User: What surface of Protein canopy-1 from zebrafish (Danio rerio) does this minibinder cover?

Target: KKDEALYCSACMAIADEINYSISQTDPKKMIHVGGFRLKPDGSLTDKKVPLARSETYLTELLEEVCKSMSDYALYENPDTKEKSYKRFAPRDNDGGNFPDFKNFKFDGPESSSALKFACESIVEELEDDIISLFASDSDHVAKTLCSEVSDHCKSSVFQHSEL

Starting binder: SAEELSRQITISENILELFQNRLARLRAALAAAGGDSPKIKRKIAVYELAIAEVREIIEMLKRQRAQQ

A model of the two together, with the target as the first chain:
Amino acid sequence: KKDEALYCSACMAIADEINYSISQTDPKKMIHVGGFRLKPDGSLTDKKVPLARSETYLTELLEEVCKSMSDYALYENPDTKEKSYKRFAPRDNDGGNFPDFKNFKFDGPESSSALKFACESIVEELEDDIISLFASDSDHVAKTLCSEVSDHCKSSVFQHSEL
Amino acid sequence: SAEELSRQITISENILELFQNRLARLRAALAAAGGDSPKIKRKIAVYELAIAEVREIIEMLKRQRAQQ
Repeated sequence: KKDEALYCSACMAIADEINYSISQTDPKKMIHVGGFRLKPDGSLTDKKVPLARSETYLTELLEEVCKSMSDYALYENPDTKEKSYKRFAPRDNDGGNFPDFKNFKFDGPESSSALKFACESIVEELEDDIISLFASDSDHVAKTLCSEVSDHCKSSVFQHSEL
Repeated sequence: SAEELSRQITISENILELFQNRLARLRAALAAAGGDSPKIKRKIAVYELAIAEVREIIEMLKRQRAQQ
């Protein structure tokens, strides 16, 4: 029923887009969390966390992340013929790397609608896990989210990431 | 082969058109925002650079095809 390549791509794209959005925030910006209540000593409880690690920011980001799936297109690995969805749209942190356009398949405006649907399904399924992983600033969020907390990707997809 | 180069040129021209359309929408959004949106300006700069790079790729591919 589920297309494994489609859902794996969608899961990885979610993690990639959130990482990018966090990288665009001011790391010094903090936000208050929790209510104001007096401790037994008369002082106020007032907790601050970085904006990008706050539940409010991450929840709002998840409400919009799947709109970014229009920046992805079907890609066919020229050696293995395996298909996946990869980002083709440019970013300011690309470092001069340019996509291998010849192996992308652009099928018009509807080419990303399957990816967007998969994205929305994954966000609905994994929202709490996504928020928890990014709020704790975990390393390797894509691997944890997509092949450990869920089974959208096979673990073999990530075996070369630790080089 | 000349056929493969023509395919790559067509793909690259389609990407160029897509990026140009996105740039046009960004420029319209910047004008609607009164011309002073740092986020939109950064996106415009990103697309302007990407468009220049795709044009260079297309030119290179066309030269290679002409040498067939």

Reply: It covers a loop-rich surface bearing the target's F88, P90, F98, F101 and F106, with charged residues alongside. The binder's helix 1 runs from the target's K102 toward D71, while helix 2 lies over P90 and F98. All structures and outcomes here are computed rather than measured, so real binding may differ.

User: The binder's F19, in helix 1, touches the target's F88, P90 and F101. In helix 2, V46 meets the target's P90, R91 and D92, and Y47 meets P90. Is F19->L + V46->T + Y47->V likely to strengthen binding?

Reply: No, predicted binding is far weaker, so the start remains the running best. The mutant cannot be placed reliably on the target, leaving its contacts unknown. Removing aromatic rings around the target's P90 may cost important packing, but no single swap can be blamed.

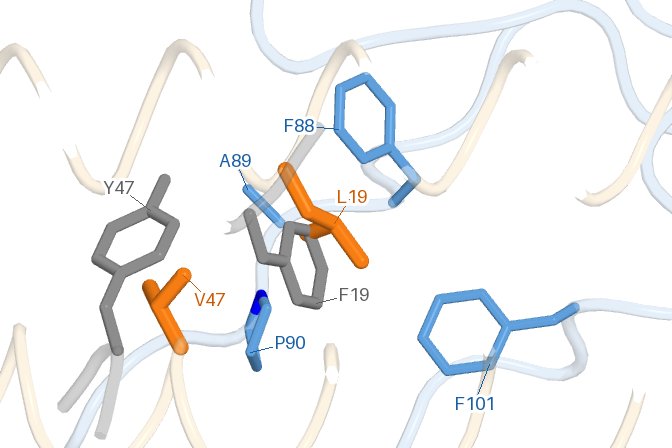
F19->L + Y47->V near the target's F88, P90 and F101, with old side chains gray, new ones orange and target residues blue. Here and below, any dashes link polar atoms that lie close in one sampled model; the discussion ignores those that don't recur across predictions.

User: The binder's N14, in helix 1, has no stable contact, while V46 rests on the target's P90, R91 and D92. Tell me whether N14->L + V46->T affects binding.

Reply: It doesn't appear to in the prediction, and neither swap is kept. L14 reaches the target's F106, while T46 holds P90 and R91 but loses D92. Small gains and losses may cancel.

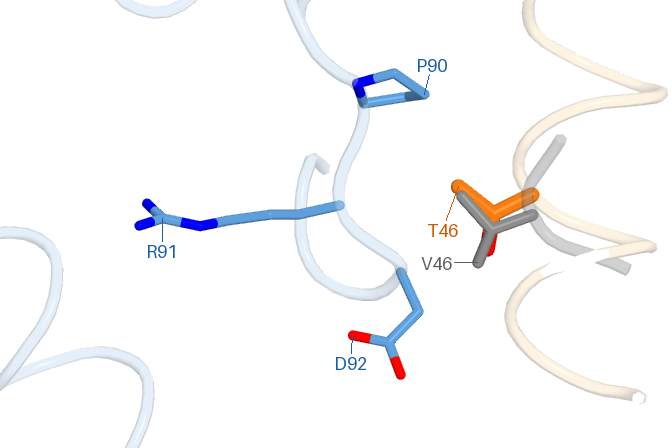
V46->T beside the target's P90, R91 and D92.

User: Does V46->T alone, replacing the valine on that same stretch of loop, confer improved recognition of the target?

Reply: No, predicted recognition is about the same, so the start stays. T46 still touches the target's P90 and R91 and now hydrogen bonds to D92. Threonine is close to valine in shape, and the bond may only repay the cost of taking its hydroxyl out of water.

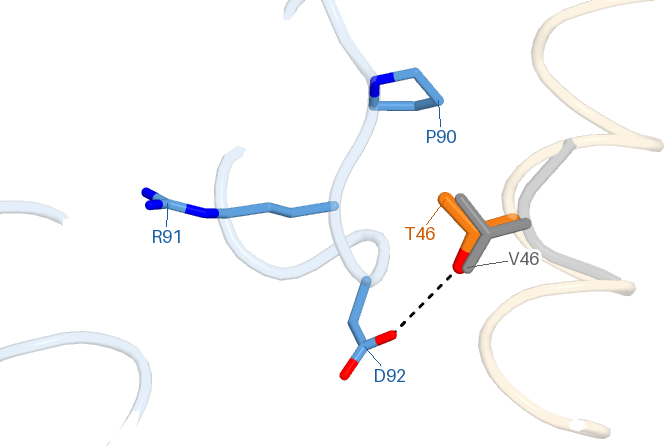
V46->T with the target's P90, R91 and D92.

User: In the binder's helix 1, A2 has no lasting contact and L18 touches the target's F88. The binder's Y47 sits on the target's P90. I'm worried A2->S + L18->F + Y47->V might wreck binding. Should I be?

Reply: No, binding is predicted to improve, and this becomes the running best. F18 spans the target's F88 and F106, V47 only grazes P90, and S2 stays free. The binder shifts, and its N14 hydrogen bonds to the target's F106 backbone, while its R22 loses a backbone bond to S70. A ring bridging the target's phenylalanines is a plausible cause, though the swaps came together.

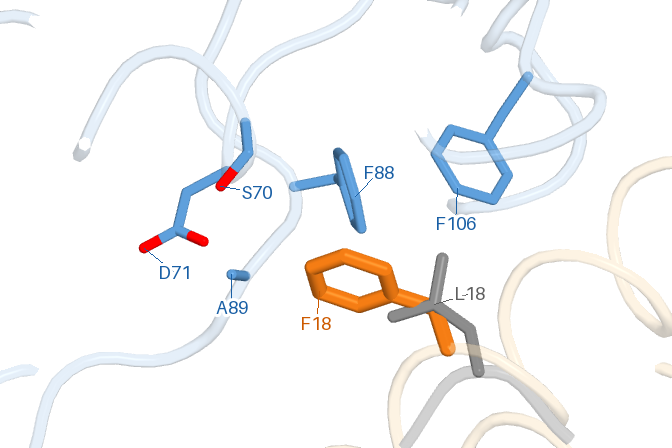
L18->F near the target's D71, F88 and F106.

User: Along the binder's helix 2, V46 touches the target's P90, R91 and D92, V47 skims P90, and L49 lies against F98. Is V46->T + V47->Y + L49->M likely to strengthen binding?

Reply: Yes, a slight gain is predicted, and all three swaps enter the running best. T46 and M49 keep their predecessors' partners, and the restored Y47 settles on the target's P90. Aromatic rings pack well against proline, which may account for the gain, but this mutant doesn't isolate that.

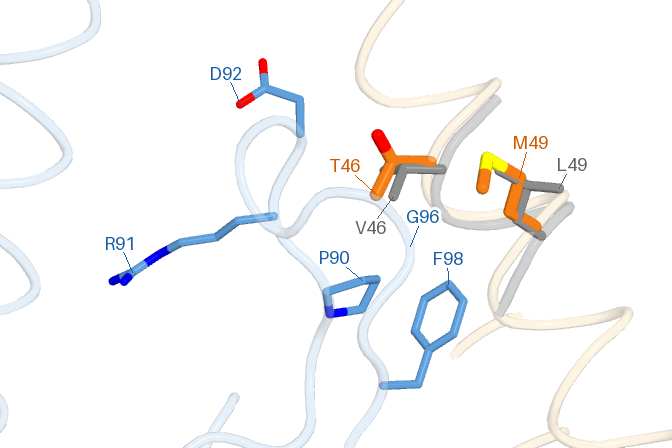
V46->T + L49->M beside the target's P90, R91, D92 and F98.

User: The binder's N14 bonds to the target's F106 backbone and touches F106 and D107. In helix 2, A50 meets the target's P90 and F98, and V54 meets F101. Tell me whether N14->Y + A50->F + V54->F affects binding.

Reply: It seems to: modelled binding weakens greatly, and the mutant is dropped. Y14 loses the backbone bond and moves to the target's G108 and P109. F50 adds the target's N97, P99 and F101, and F54 adds F98. The binder shifts, suggesting that the large rings together crowd a close-fitting interface.

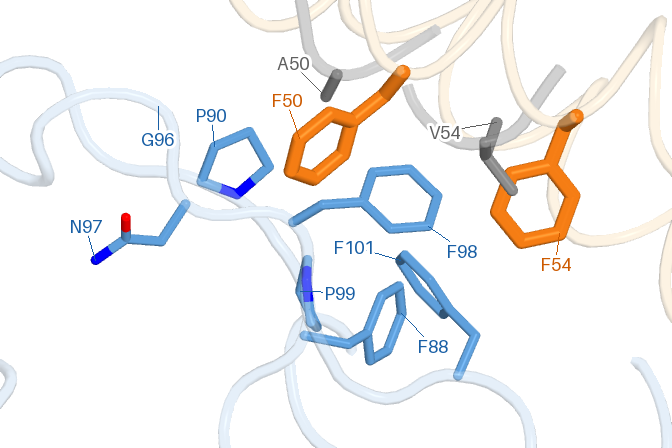
A50->F + V54->F among the target's P90, N97, F98, P99 and F101.

User: The binder's S12, in helix 1, brushes the target's K102, N14 holds F106 and D107, and E53, in helix 2, rests on F98. Does S12->Y + N14->Y + E53->K confer improved recognition?

Reply: No, predicted recognition worsens, so the running best stands. Y12 reaches the target's F101, and Y14 keeps the F106 backbone bond but loses D107. K53 stays on the target's F98 and hydrogen bonds to N97 and the G95 backbone. The binder also shifts, with its I11 leaving the target's F104 and its I15 leaving F88. That disturbed packing may outweigh the new bonds.

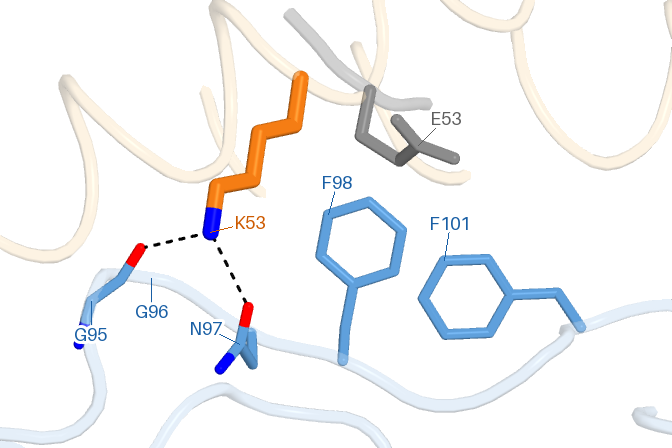
E53->K near the target's G95, N97 and F98.

User: In the binder's helix 2, K39 hardly reaches the target's Q24, and I57 leans on F101. I'm worried K39->E + I57->T might wreck binding. Should I be?

Reply: No, it is expected to enhance binding, and both swaps are carried forward. E39 has no stable partner and T57 only skims the target's F101. Elsewhere, the binder's I15 gains the target's F104, while N14 loses D107. These contacts don't explain the improvement.

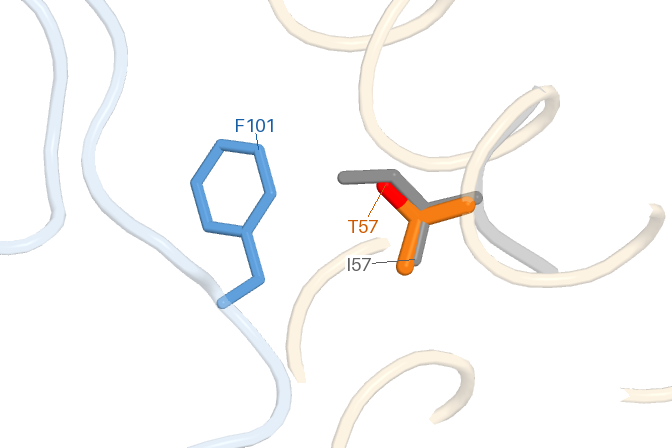
I57->T beside the target's F101.

User: The binder's I11, in helix 1, sits against the target's F104. Is I11->S likely to strengthen binding?

Reply: Yes, stronger binding is predicted, making this the running best. S11 hydrogen bonds to the target's backbone at F104 and F106. The binder's R7 also gains a bond to the F104 backbone, and its T57 meets K102. This swap stands alone, so it earns the credit. Loops often leave backbone groups unpaired, and a small hydroxyl side chain can probably satisfy these where isoleucine cannot.

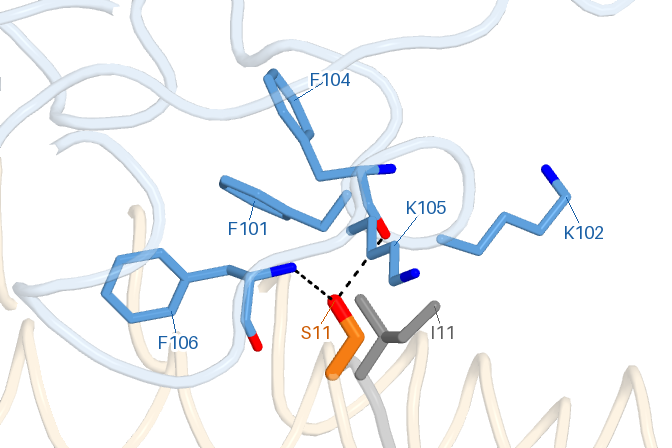
I11->S near the target's F104, K105 and F106.

User: Besides those S11 backbone bonds, the binder has F18 on the target's F88 and F106, and M49 on F98. Tell me whether S11->I + F18->L + M49->L affects binding.

Reply: It seems to: computed binding is far weaker, and the reversions are discarded. Both leucines retain their partners, but I11 merely touches the target's F104. The backbone bonds from binder positions 7, 11 and 14 all disappear. Losing that network probably matters, and the smaller L18 may also fill its space less well.

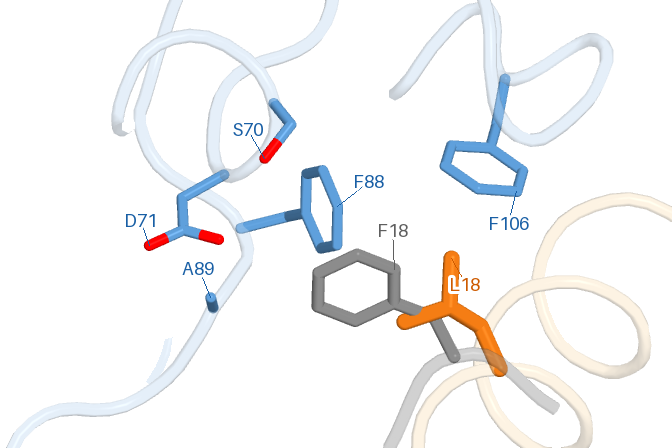
F18->L near the target's D71, F88 and F106.

User: Does S11->D, replacing the serine bonded to the target's F104 and F106 backbone, confer improved recognition?

Reply: No, predicted recognition is essentially unaffected, and S11 stays. D11 gives up those bonds and lies against the target's K105. Its negative charge near that lysine may compensate, so serine's particular bonds don't seem indispensable.

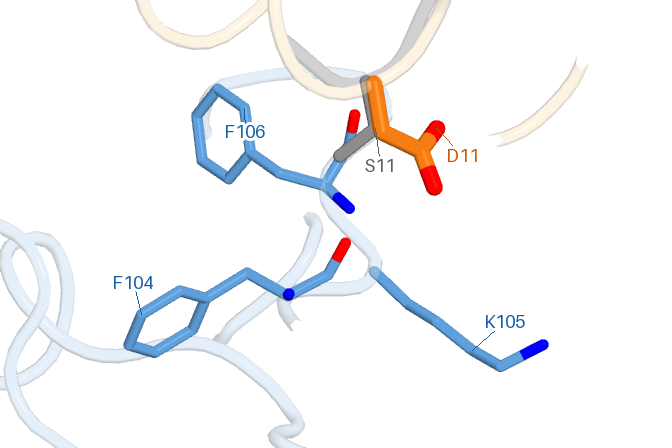
S11->D beside the target's F104, K105 and F106.

User: The binder's S11 bonds to that same backbone, E39 grazes the target's Q24, and T46 touches P90, R91 and D92. I'm worried S11->T + E39->R + T46->V might wreck binding. Should I be?

Reply: No, it is predicted to leave binding about the same, so the running best is unchanged. T11 preserves serine's bonds and touches the target's K102 and F104. R39 hydrogen bonds to the target's Q24, while V46 loses D92 and the binder's R7 loses its backbone bond. The retained hydroxyl probably does serine's job, and the other changes may balance.

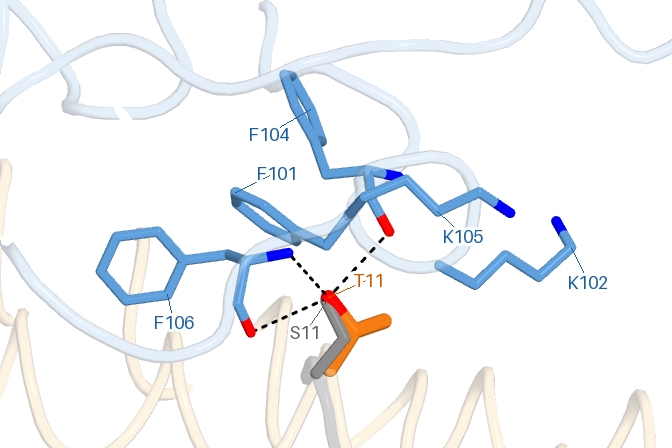
S11->T near the target's K102, F104 and F106.

User: The binder's T46 contacts the target's P90, R91 and D92, and E53 lies along F98 and F101. Is T46->M + E53->L likely to strengthen binding?

Reply: No, it is predicted to weaken it, and neither swap is kept. M46 leaves the target's P90 and R91, touching D92 and F98, while L53 keeps glutamate's partners. A short, branched side chain may fit position 46 better than a long one, although the lost charge at 53 could also matter.

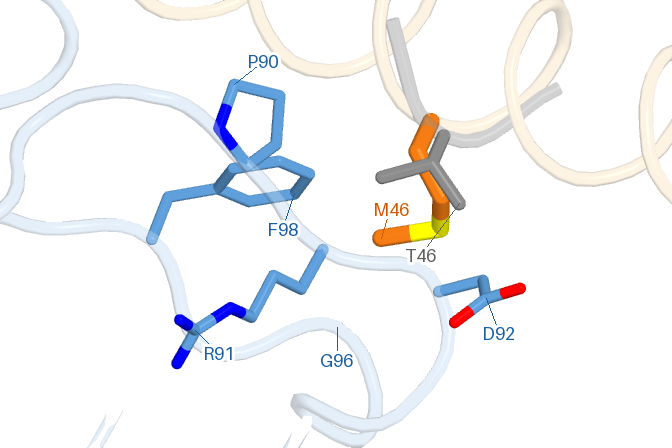
T46->M among the target's P90, R91, D92 and F98.

User: The binder's N14 touches the target's F106 and D107 and bonds to the F106 backbone, while A50 meets P90 and F98. Tell me whether N14->L + A50->N affects binding.

Reply: It doesn't appear to as modelled, so the running best holds. L14 loses the bond but keeps both neighbors, N50 adds the target's F101, and the binder's Q8 hydrogen bonds to the target's N103. These gains may offset the missing bond.

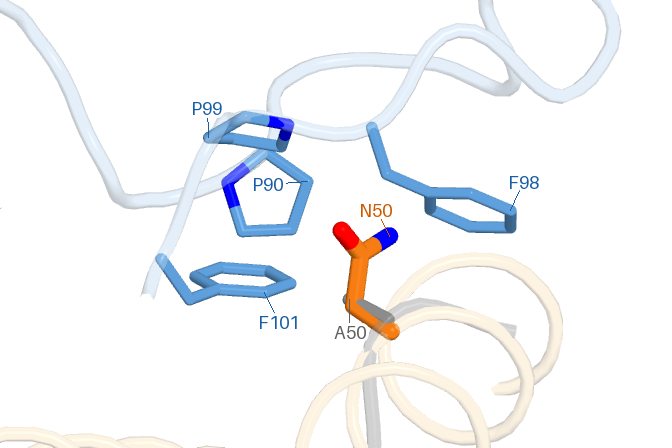
A50->N near the target's P90, F98 and F101.

User: The binder's Y47 rests on the target's P90. Does Y47->W confer improved recognition?

Reply: No, predicted recognition stays about level, and Y47 remains. W47 covers the target's A89 as well as P90. The binder's R22 gains a hydrogen bond to the target's S70, while its R7 loses the one to F104. Either ring seems able to cover the proline.

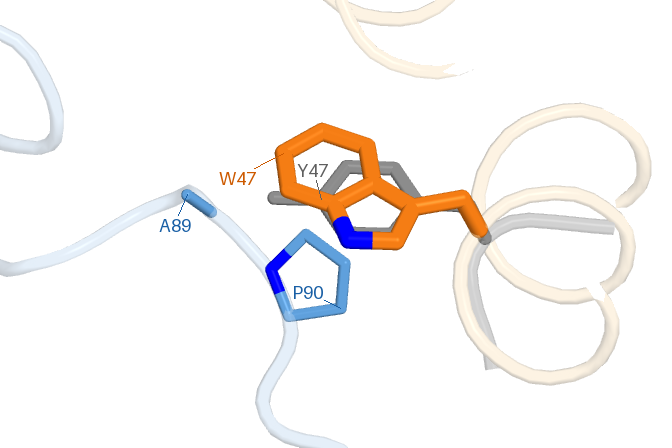
Y47->W beside the target's A89 and P90.

User: Which design comes out best overall?

Reply: The one carrying A2->S + I11->S + L18->F + K39->E + V46->T + L49->M + I57->T. It is predicted to bind far better than the start, with a confidently modelled interface.

Final binder: SSEELSRQITSSENILEFFQNRLARLRAALAAAGGDSPEIKRKIATYEMAIAEVRETIEMLKRQRAQQ

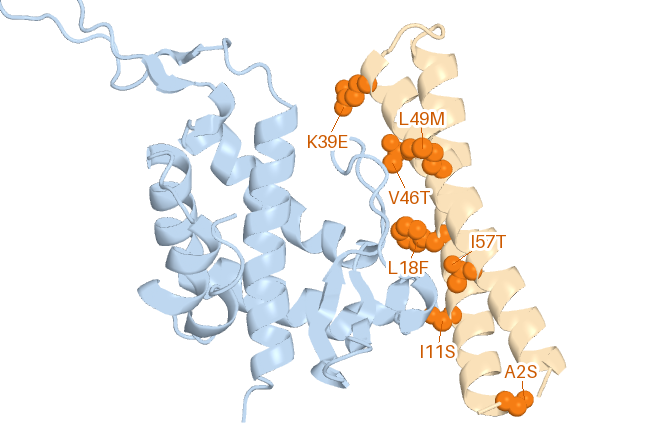
The whole final complex, with the target pale blue, the binder pale orange and side chains that differ from the start as orange spheres.

User: What does this target want from a binder?

Reply: The predictions favor a hydrophobic center with polar contacts around it. On helix 1, the binder's I15, F18 and F19 cover the target's F88, F101 and F106. Rings at 18 and 19 look preferable, though that evidence comes from combined swaps. The clearest preference is for a small polar residue at binder position 11: serine beats isoleucine, and aspartate, or threonine alongside other swaps, does about as well. The binder's R7 and N14 add bonds to the target's backbone, though each can be lost without a net penalty.

On helix 2, the predictions favor threonine or valine at 46 and tyrosine or tryptophan at 47 over the target's P90. The binder's M49, A50, E53 and V54 cover the target's F98 and F101, and its R22 and R42 form salt bridges with the target's D71 and D92, respectively.

They argue against removing the rings at binder positions 19 and 47 together, adding several bulky rings among 12, 14, 50 and 54, pairing methionine at 46 with leucine at 53, or losing the whole network of bonds to the target's F104 and F106 backbone.